The target, a Sigma-70 family RNA polymerase sigma factor from Streptomyces: MSGPRPSDRCPGAAVVSAGPPARIRSSQDRAQRTALAAYTAFRERHYEPYLQYAALRIGRNAAAETAVLAAFTELAVSWTAILGGAGPAAVAWRILHDHVDHALGRGPTTVPASQVVQTLQHDAHFLHEQMRLSPERIAEVLGVRPGDLPTLPSRSPQE

The starting design, an 85-residue minibinder: SGLPFVLIHILRYLAAIERGEKEEALKRLKKSLREKGLMPTMKSLEYLSEKEFDHIYKAIAAVAEIRGHKYSKKQVRQAIKDLAN

Structure prediction before any mutation:
């Protein structure tokens, strides 16, 4: 039963049940590698818009780079818990906000549930107008479904 | 890049020093760095320029400050030295 990996592109010779301690340890190792790969892909996908957002908010490139590194460092601490929860992008976005606010000399802010939609509208507007991201990219960055994205003002390309 | 994970090990080590658990934490964290393939990145931090070091220091300090902790550059440099060697 100690299931070696399936050979090649196998259809998954599923391991039937919990096995000896060595099997449990091997499953934990695979889960850790999968989580690390997911974090790496997330960082690769989100680093640029995070840096652009931080640079526009803070106004100094070095401070923006520091804030983004701090945000990804904090995200890495919580990564496995975040993967088990509601949505990693939404959590990561809040972490970035906290570090941008910290760089601006502000404390972290708890957003009441009654203001979550308004805060999301502010962020979507900023990403749209200041960074010219598409609605699909904005939804990805904010960690919302496209249908849940707050209404964006109609952009006048010439204005 | 495993830089954020390396910085986490520095933060965990500094927190352990504050709890009086330096020696046990050092052994555990060095083992973790080796198992995760992060030791080469940790060692590379000893060769950073002052500007490059200032960058990672400010990131570590920001994460620590949000958690109510303050660490000096000297403490961070020593933590890197301990973990890398």
């Amino acid at each position: 039963m100690s299931g070696p990996r399936p050979s090649d592109r196998c259809p998954g010779a599923a391991v039937v049940s919990a096995g000896p301690p060595a099997r449990i340890r091997s499953s934990q190792d695979r889960a850790q590698r999968t989580a690390l790969a997911a974090y790496t892909a997330f960082r690769e996908r989100h680093y640029e818009p995070y840096l652009q957002y931080a640079a526009l908010r803070i106004g100094r490139n070095a401070a923006a780079e520091t804030a983004v590194l701090a945000a990804f460092t904090e995200l890495a601490v919580s990564w496995t818990a975040i993967l088990g929860g509601a949505g990693p992008a939404a959590v990561a976005w809040r972490i970035l906000h906290d570090h941008v606010d910290h760089a601006l000399g502000r404390g972290p802010t708890t957003v009441p549930a009654s203001q979550v939609v308004q805060t999301l509208q502010h962020d979507a507007h900023f990403l749209h107008e200041q960074m010219r991201l598409s609605p699909e990219r904005i939804a990805e960055v904010l960690g919302v479904r496209p249908g849940d994205l707050p209404t964006l003002p109609s952009r006048s390309p010439q204005e | 890049s495993g830089l954020p994970f390396v910085l986490i090990h520095i933060l965990r080590y500094l927190a352990a020093i504050e709890r009086g658990e330096k020696e046990e934490a050092l052994k555990r964290l060095k083992k973790s760095l080796r198992e995760k393939g992060l030791m080469p990145t940790m060692k590379s931090l000893e060769y950073l320029s002052e500007k490059e070091f200032d960058h990672i220091y400010k990131a570590i300090a920001a994460v620590a400050e949000i958690r109510g902790h303050k660490y000096s550059k000297k403490q961070v440099r020593q933590a890197i030295k301990d973990l890398a060697n």

The site centers on a target helix whose exposed face is largely nonpolar, with L69, A70, F72, T73, A76 and V77. The binder's helix 1 lies against this face and reaches target L36 and Y39, while its helix 4 covers the neighboring surface, out to target T66, H99 and H102.

Nothing here was measured: both the structures and the effects on binding are computed. Each mutant is compared with the reference, the best design up to that point.

## F5M

The model here is of F5M, and the swap appears to impair binding. In the reference, this helix 1 phenylalanine rests against target L36, Y39 and A76. With methionine, the binder cannot be placed reliably on the target. In this setting, a rigid ring may fill the patch better than a flexible chain. F5 stays.

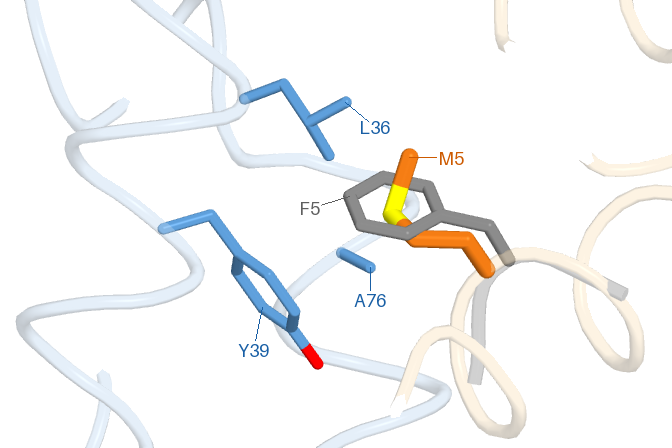
F5M beside target L36, Y39 and A76, with the old side chain in gray, the new one in orange and target residues in blue. Only one of the repeated predictions is pictured each time, with dashes for its possible hydrogen bonds; the text goes by what most predictions agree on, which may be fewer bonds.

## I56V

The predicted affinity of I56V comes out about even with the reference. I56, on helix 4, only grazes target L69. The smaller valine makes no lasting contact, while binder H55 picks up one with target A62. The missing methyl group seems to matter little, and the swap is not kept.

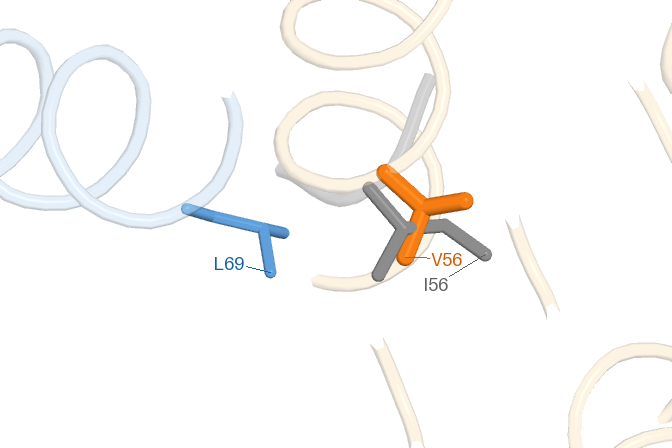
I56V next to target L69.

## L7W

With L7W, the binder is expected to bind far less tightly. L7 leans from helix 1 onto target L69, and the mutant has no dependable bound position. Binder L3, P4, H55 and A59 also gather around that target leucine, so there is probably little room for tryptophan's double ring. L7 stays.

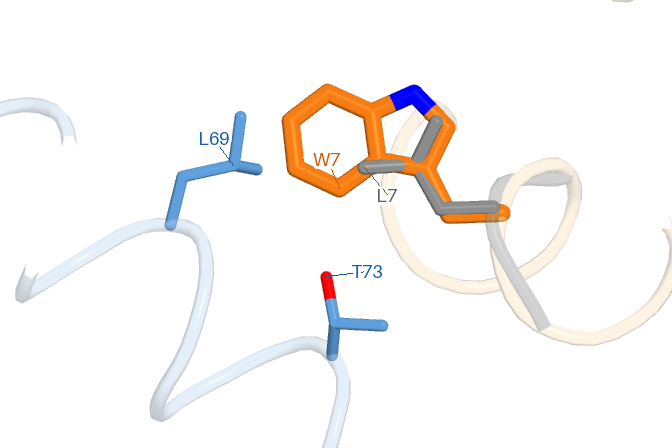
L7W, overlaid on the reference pose, with target L69 and T73.

## P4Y, L7W and H55L

Following P4Y, L7W and H55L, the target is predicted to be bound far worse than by the reference. All three original residues touch target L69. P4 also meets target F72, and H55 lies against target E65 and hydrogen-bonds to target T66, a bond leucine's side chain cannot make. No convincing complex forms, and the set is dropped. L7W alone is already very costly, so the other swaps cannot be judged.

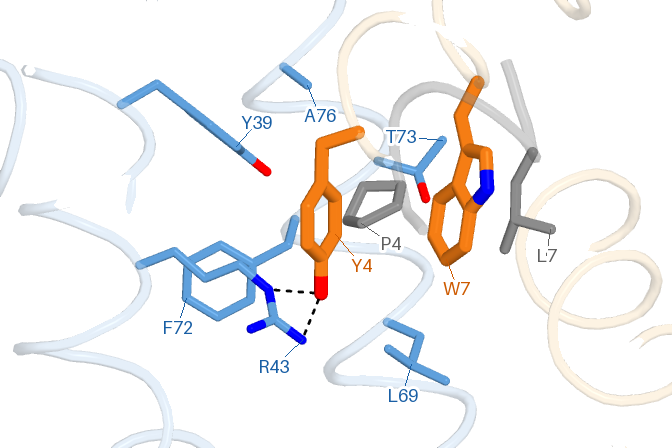
P4Y and L7W among target Y39, R43, L69, F72, T73 and A76.

## F5Q, L7E and A59L

The computed outcome of F5Q, L7E and A59L is a greatly destabilized complex, too uncertain to show new contacts. F5 and L7 normally cover nonpolar target surface, and A59 on helix 4 fits against target L69 and A70. Burying polar groups and crowding the alanine's spot could both contribute. None of the swaps is kept.

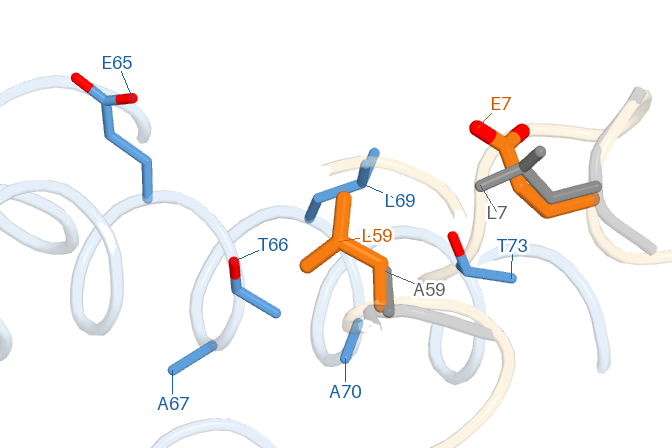
A59L and L7E, overlaid on the reference pose, near target T66, L69, A70 and T73.

## L7V

Mutant L7V has decreased predicted affinity relative to the reference. Leucine reaches target L69, whereas the valine version finds no reliable placement. Valine is also nonpolar, but it is shorter and less at home in a helix, which suggests that shape matters at this position. The leucine remains.

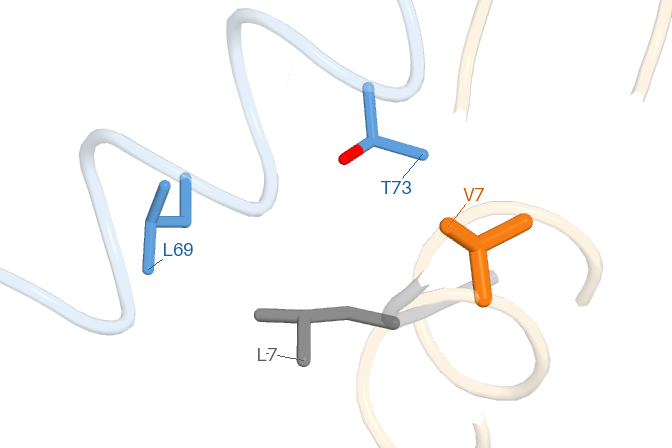
L7V facing target L69 and T73.

## L3F

The swap modeled here is L3F, and it appears to weaken binding. L3 sits at the beginning of helix 1, touching target L69. A broad, flat ring may fit there less well than leucine, though the mutant's complex is too uncertain to confirm it. The reference is unchanged.

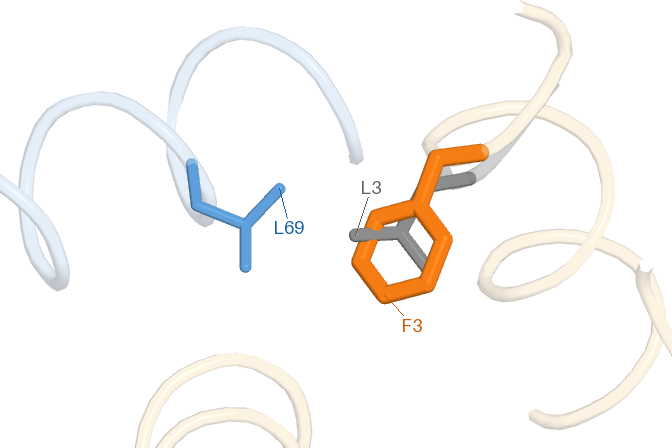
L3F beside target L69.

## L11K, I56M and K58L

With L11K, I56M and K58L together, predicted affinity comes out behind the reference. The original residues only brush the target, L11 at T73, I56 at L69 and K58 at T66, and the mutant has no trustworthy pose. Such light contacts do not explain the loss, although a new charge near the nonpolar face might. The set is dropped.

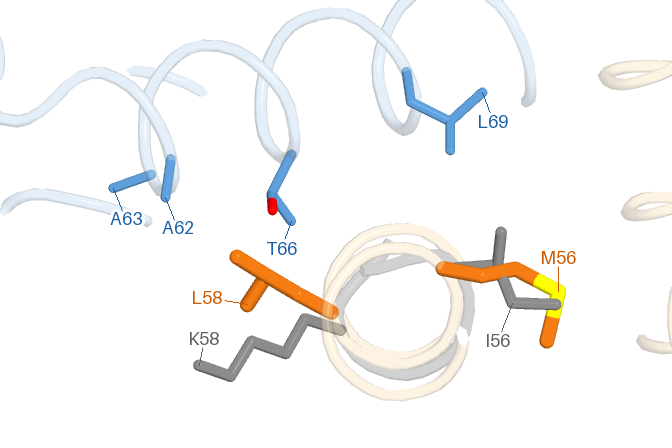
K58L and I56M, overlaid on the reference pose, with target A62, A63, T66 and L69.

## A62H

With A62H, the binder is expected to bind about as tightly as before. This helix 4 alanine skims target A70, H99 and H102, while histidine settles against target T66, A67, A70, H102 and A103. Touching more surface need not help: the cost of pulling a polar ring out of water may offset the packing. The binder keeps its alanine.

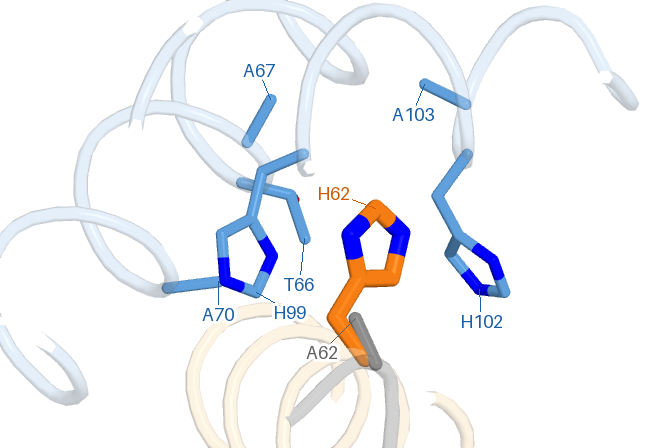
A62H among target T66, A67, A70, H99, H102 and A103.

## P4M, K58L and E65T

Following P4M, K58L and E65T, the target is predicted to be held far more weakly. In the reference, P4 nestles against target L69 and F72, K58 grazes target T66, and binder E65 hydrogen-bonds to target H102. The mutant cannot be placed with confidence and is set aside. Losing the compact proline or the hydrogen bond could be responsible.

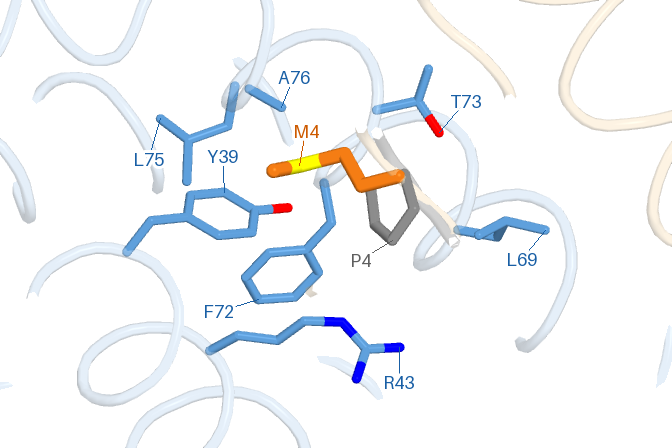
P4M, overlaid on the reference pose, near target Y39, R43, L69, F72 and T73.

## I66R

The computed outcome of I66R is a much more stable complex. Isoleucine at this helix 4 position rests on target H99. Arginine keeps that contact and also reaches target E74 and D98, forming salt bridges with both. Its long, positively charged side chain suits this acidic edge of the site, which likely explains the gain. This mutant becomes the reference.

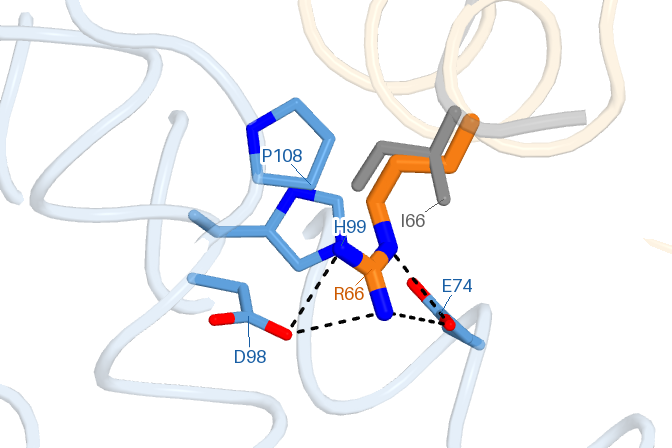
I66R with target E74, D98, H99 and P108, the earlier binder overlaid on the new pose.

## K31Y, T41Q and I56V

The mutant carrying K31Y, T41Q and I56V roughly matches the reference in predicted affinity. Positions 31 on helix 2 and 41 on helix 3 make no persistent target contact before or after, and V56 again gives up a faint touch on target L69. These positions seem peripheral, and the swaps are not carried forward.

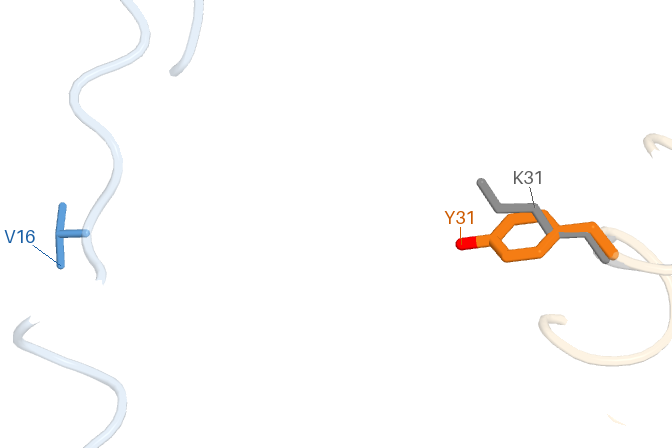
K31Y with target V16.

## L7M, H55N and E65D

Modeled together, L7M, H55N and E65D appear to impair binding. M7 keeps target L69 and adds T73, but N55 only grazes target T66, giving up histidine's packing and hydrogen bond. The shorter D65 likewise loses the hydrogen bond to target H102, and binder P4 slips off target F72. The lost helix 4 contacts are a plausible cause, though no swap is isolated. The reference stands.

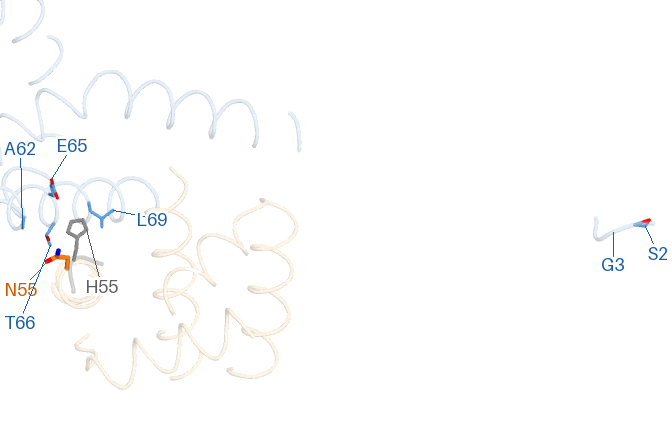
H55N near target A62, E65, T66 and L69.

## F5M, R12F and K31R

The predicted affinity of the F5M, R12F and K31R mutant comes out ahead of the reference. On helix 1, R12 has no stable target contact, whereas F12 lies against target V77 and the target loop residues P11, G12 and V16. M5 retains target L36, Y39 and A76 and adds V15, while position 31 still makes no steady contact. The binder also shifts, gaining a backbone hydrogen bond from its S1 to target R43 and bringing its I8 onto target T73.

A ring that can pack against the nonpolar loop makes R12F the likeliest contributor, especially since F5M alone fares worse in the starting design. That remains an inference, as R12F is not tested alone. All three swaps enter the reference.

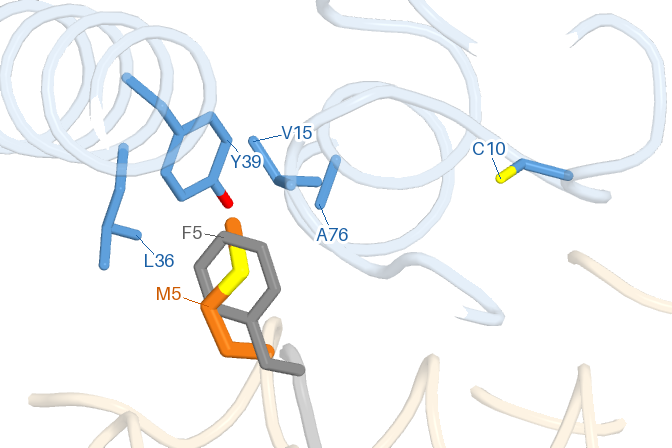
F5M among target C10, V15, L36, Y39 and A76.

## K36L

With K36L, binding is expected to be about as tight as in the reference. This helix 2 lysine hydrogen-bonds to the backbone of target V15. Leucine cannot, and merely brushes the target's own L36, while binder M5 loses target A76. The bond may be worth little because water competes for the same partners. K36 stays.

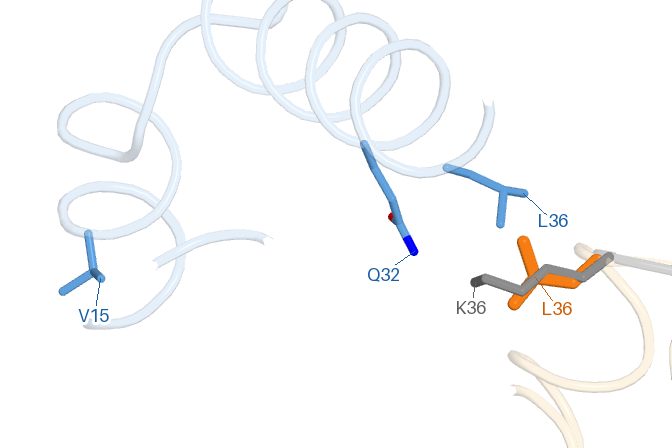
Binder K36L near target V15, Q32 and L36.

## P4D, F12L and R66K

Following P4D, F12L and R66K, the target is predicted to be bound less well than by the reference. D4 trades proline's packing against target L69, F72 and T73 for a hydrogen-bonded contact with target Y39 and a salt bridge to target R43. L12 loses the ring's hold on the loop and only skims target C10 and V77. K66 lets go of target H99 but still pairs with E74 and D98.

As the binder shifts, its R67 meets target V77, while its S1 and M5 lose target R43 and A76, respectively. The new polar contacts apparently do not repay the lost packing, and the set is dropped.

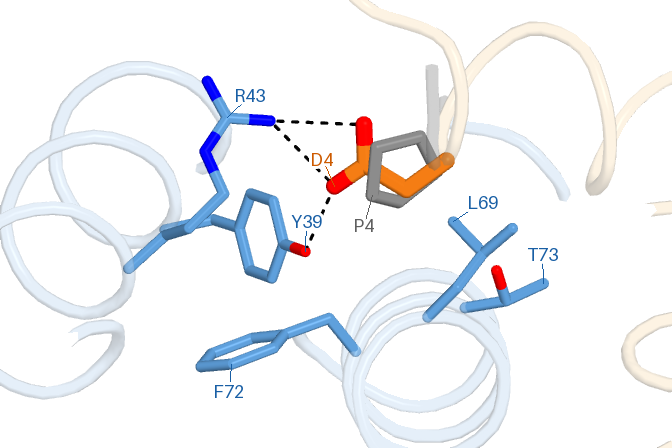
P4D among target Y39, R43, L69, F72 and T73.

## L7M, L11I and E35D

The computed outcome of L7M, L11I and E35D is a strongly destabilized complex. M7 loses leucine's contact with target L69, and I11 loses a light touch on target T73 and V77. Position 35, on helix 2, has no steady contact either way. The binder moves, taking its P4 off target T73 and its M5 off target A76. Helix 1 may be seated less well, but methionine does reach target L69 in the earlier L7M mutant, so it cannot be singled out. The reference is retained.

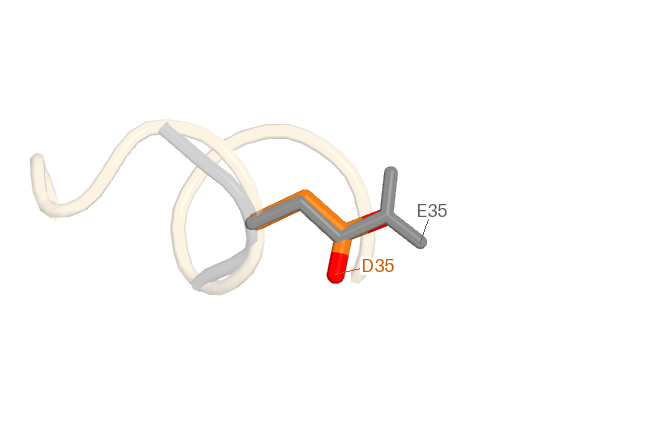
E35D, with the earlier binder overlaid on the new pose and no target residue close enough to draw.

## The resulting design

The best design overall carries F5M, R12F, K31R and I66R. It is predicted to bind far better than the start, and its interface is modeled with confidence.

Its sequence: SGLPMVLIHILFYLAAIERGEKEEALKRLKRSLREKGLMPTMKSLEYLSEKEFDHIYKAIAAVAERRGHKYSKKQVRQAIKDLAN

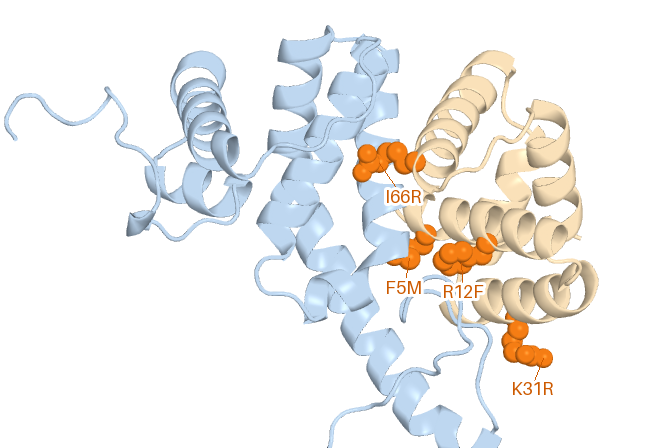
The whole final complex, with the target in pale blue, the binder in pale orange and side chains that differ from the start as orange spheres.

## What this target wants

The predictions favor a closely fitted nonpolar core. Binder L3, P4, L7 and A59 surround target L69, with binder I8 and V63 farther along the same target helix. Leucine fares best of the residues tried at position 7. Position 5 suits a nonpolar side chain facing target L36 and Y39: phenylalanine in the starting design, or methionine alongside the later swaps.

Around that core, the clearest preference is for arginine at binder position 66, within reach of target E74 and D98. An aromatic ring at position 12 probably helps by engaging the target's loop. Binder H55 and E65 look worth keeping for their hydrogen bonds to target T66 and H102, though that evidence comes from combined swaps.

The models argue against bulky rings at positions 3 and 7 and, less directly, against replacing P4 or putting charges into the core. They show little to gain from the swaps tried at binder positions 36, 41, 56 and 62, even where the new side chain touches more of the target.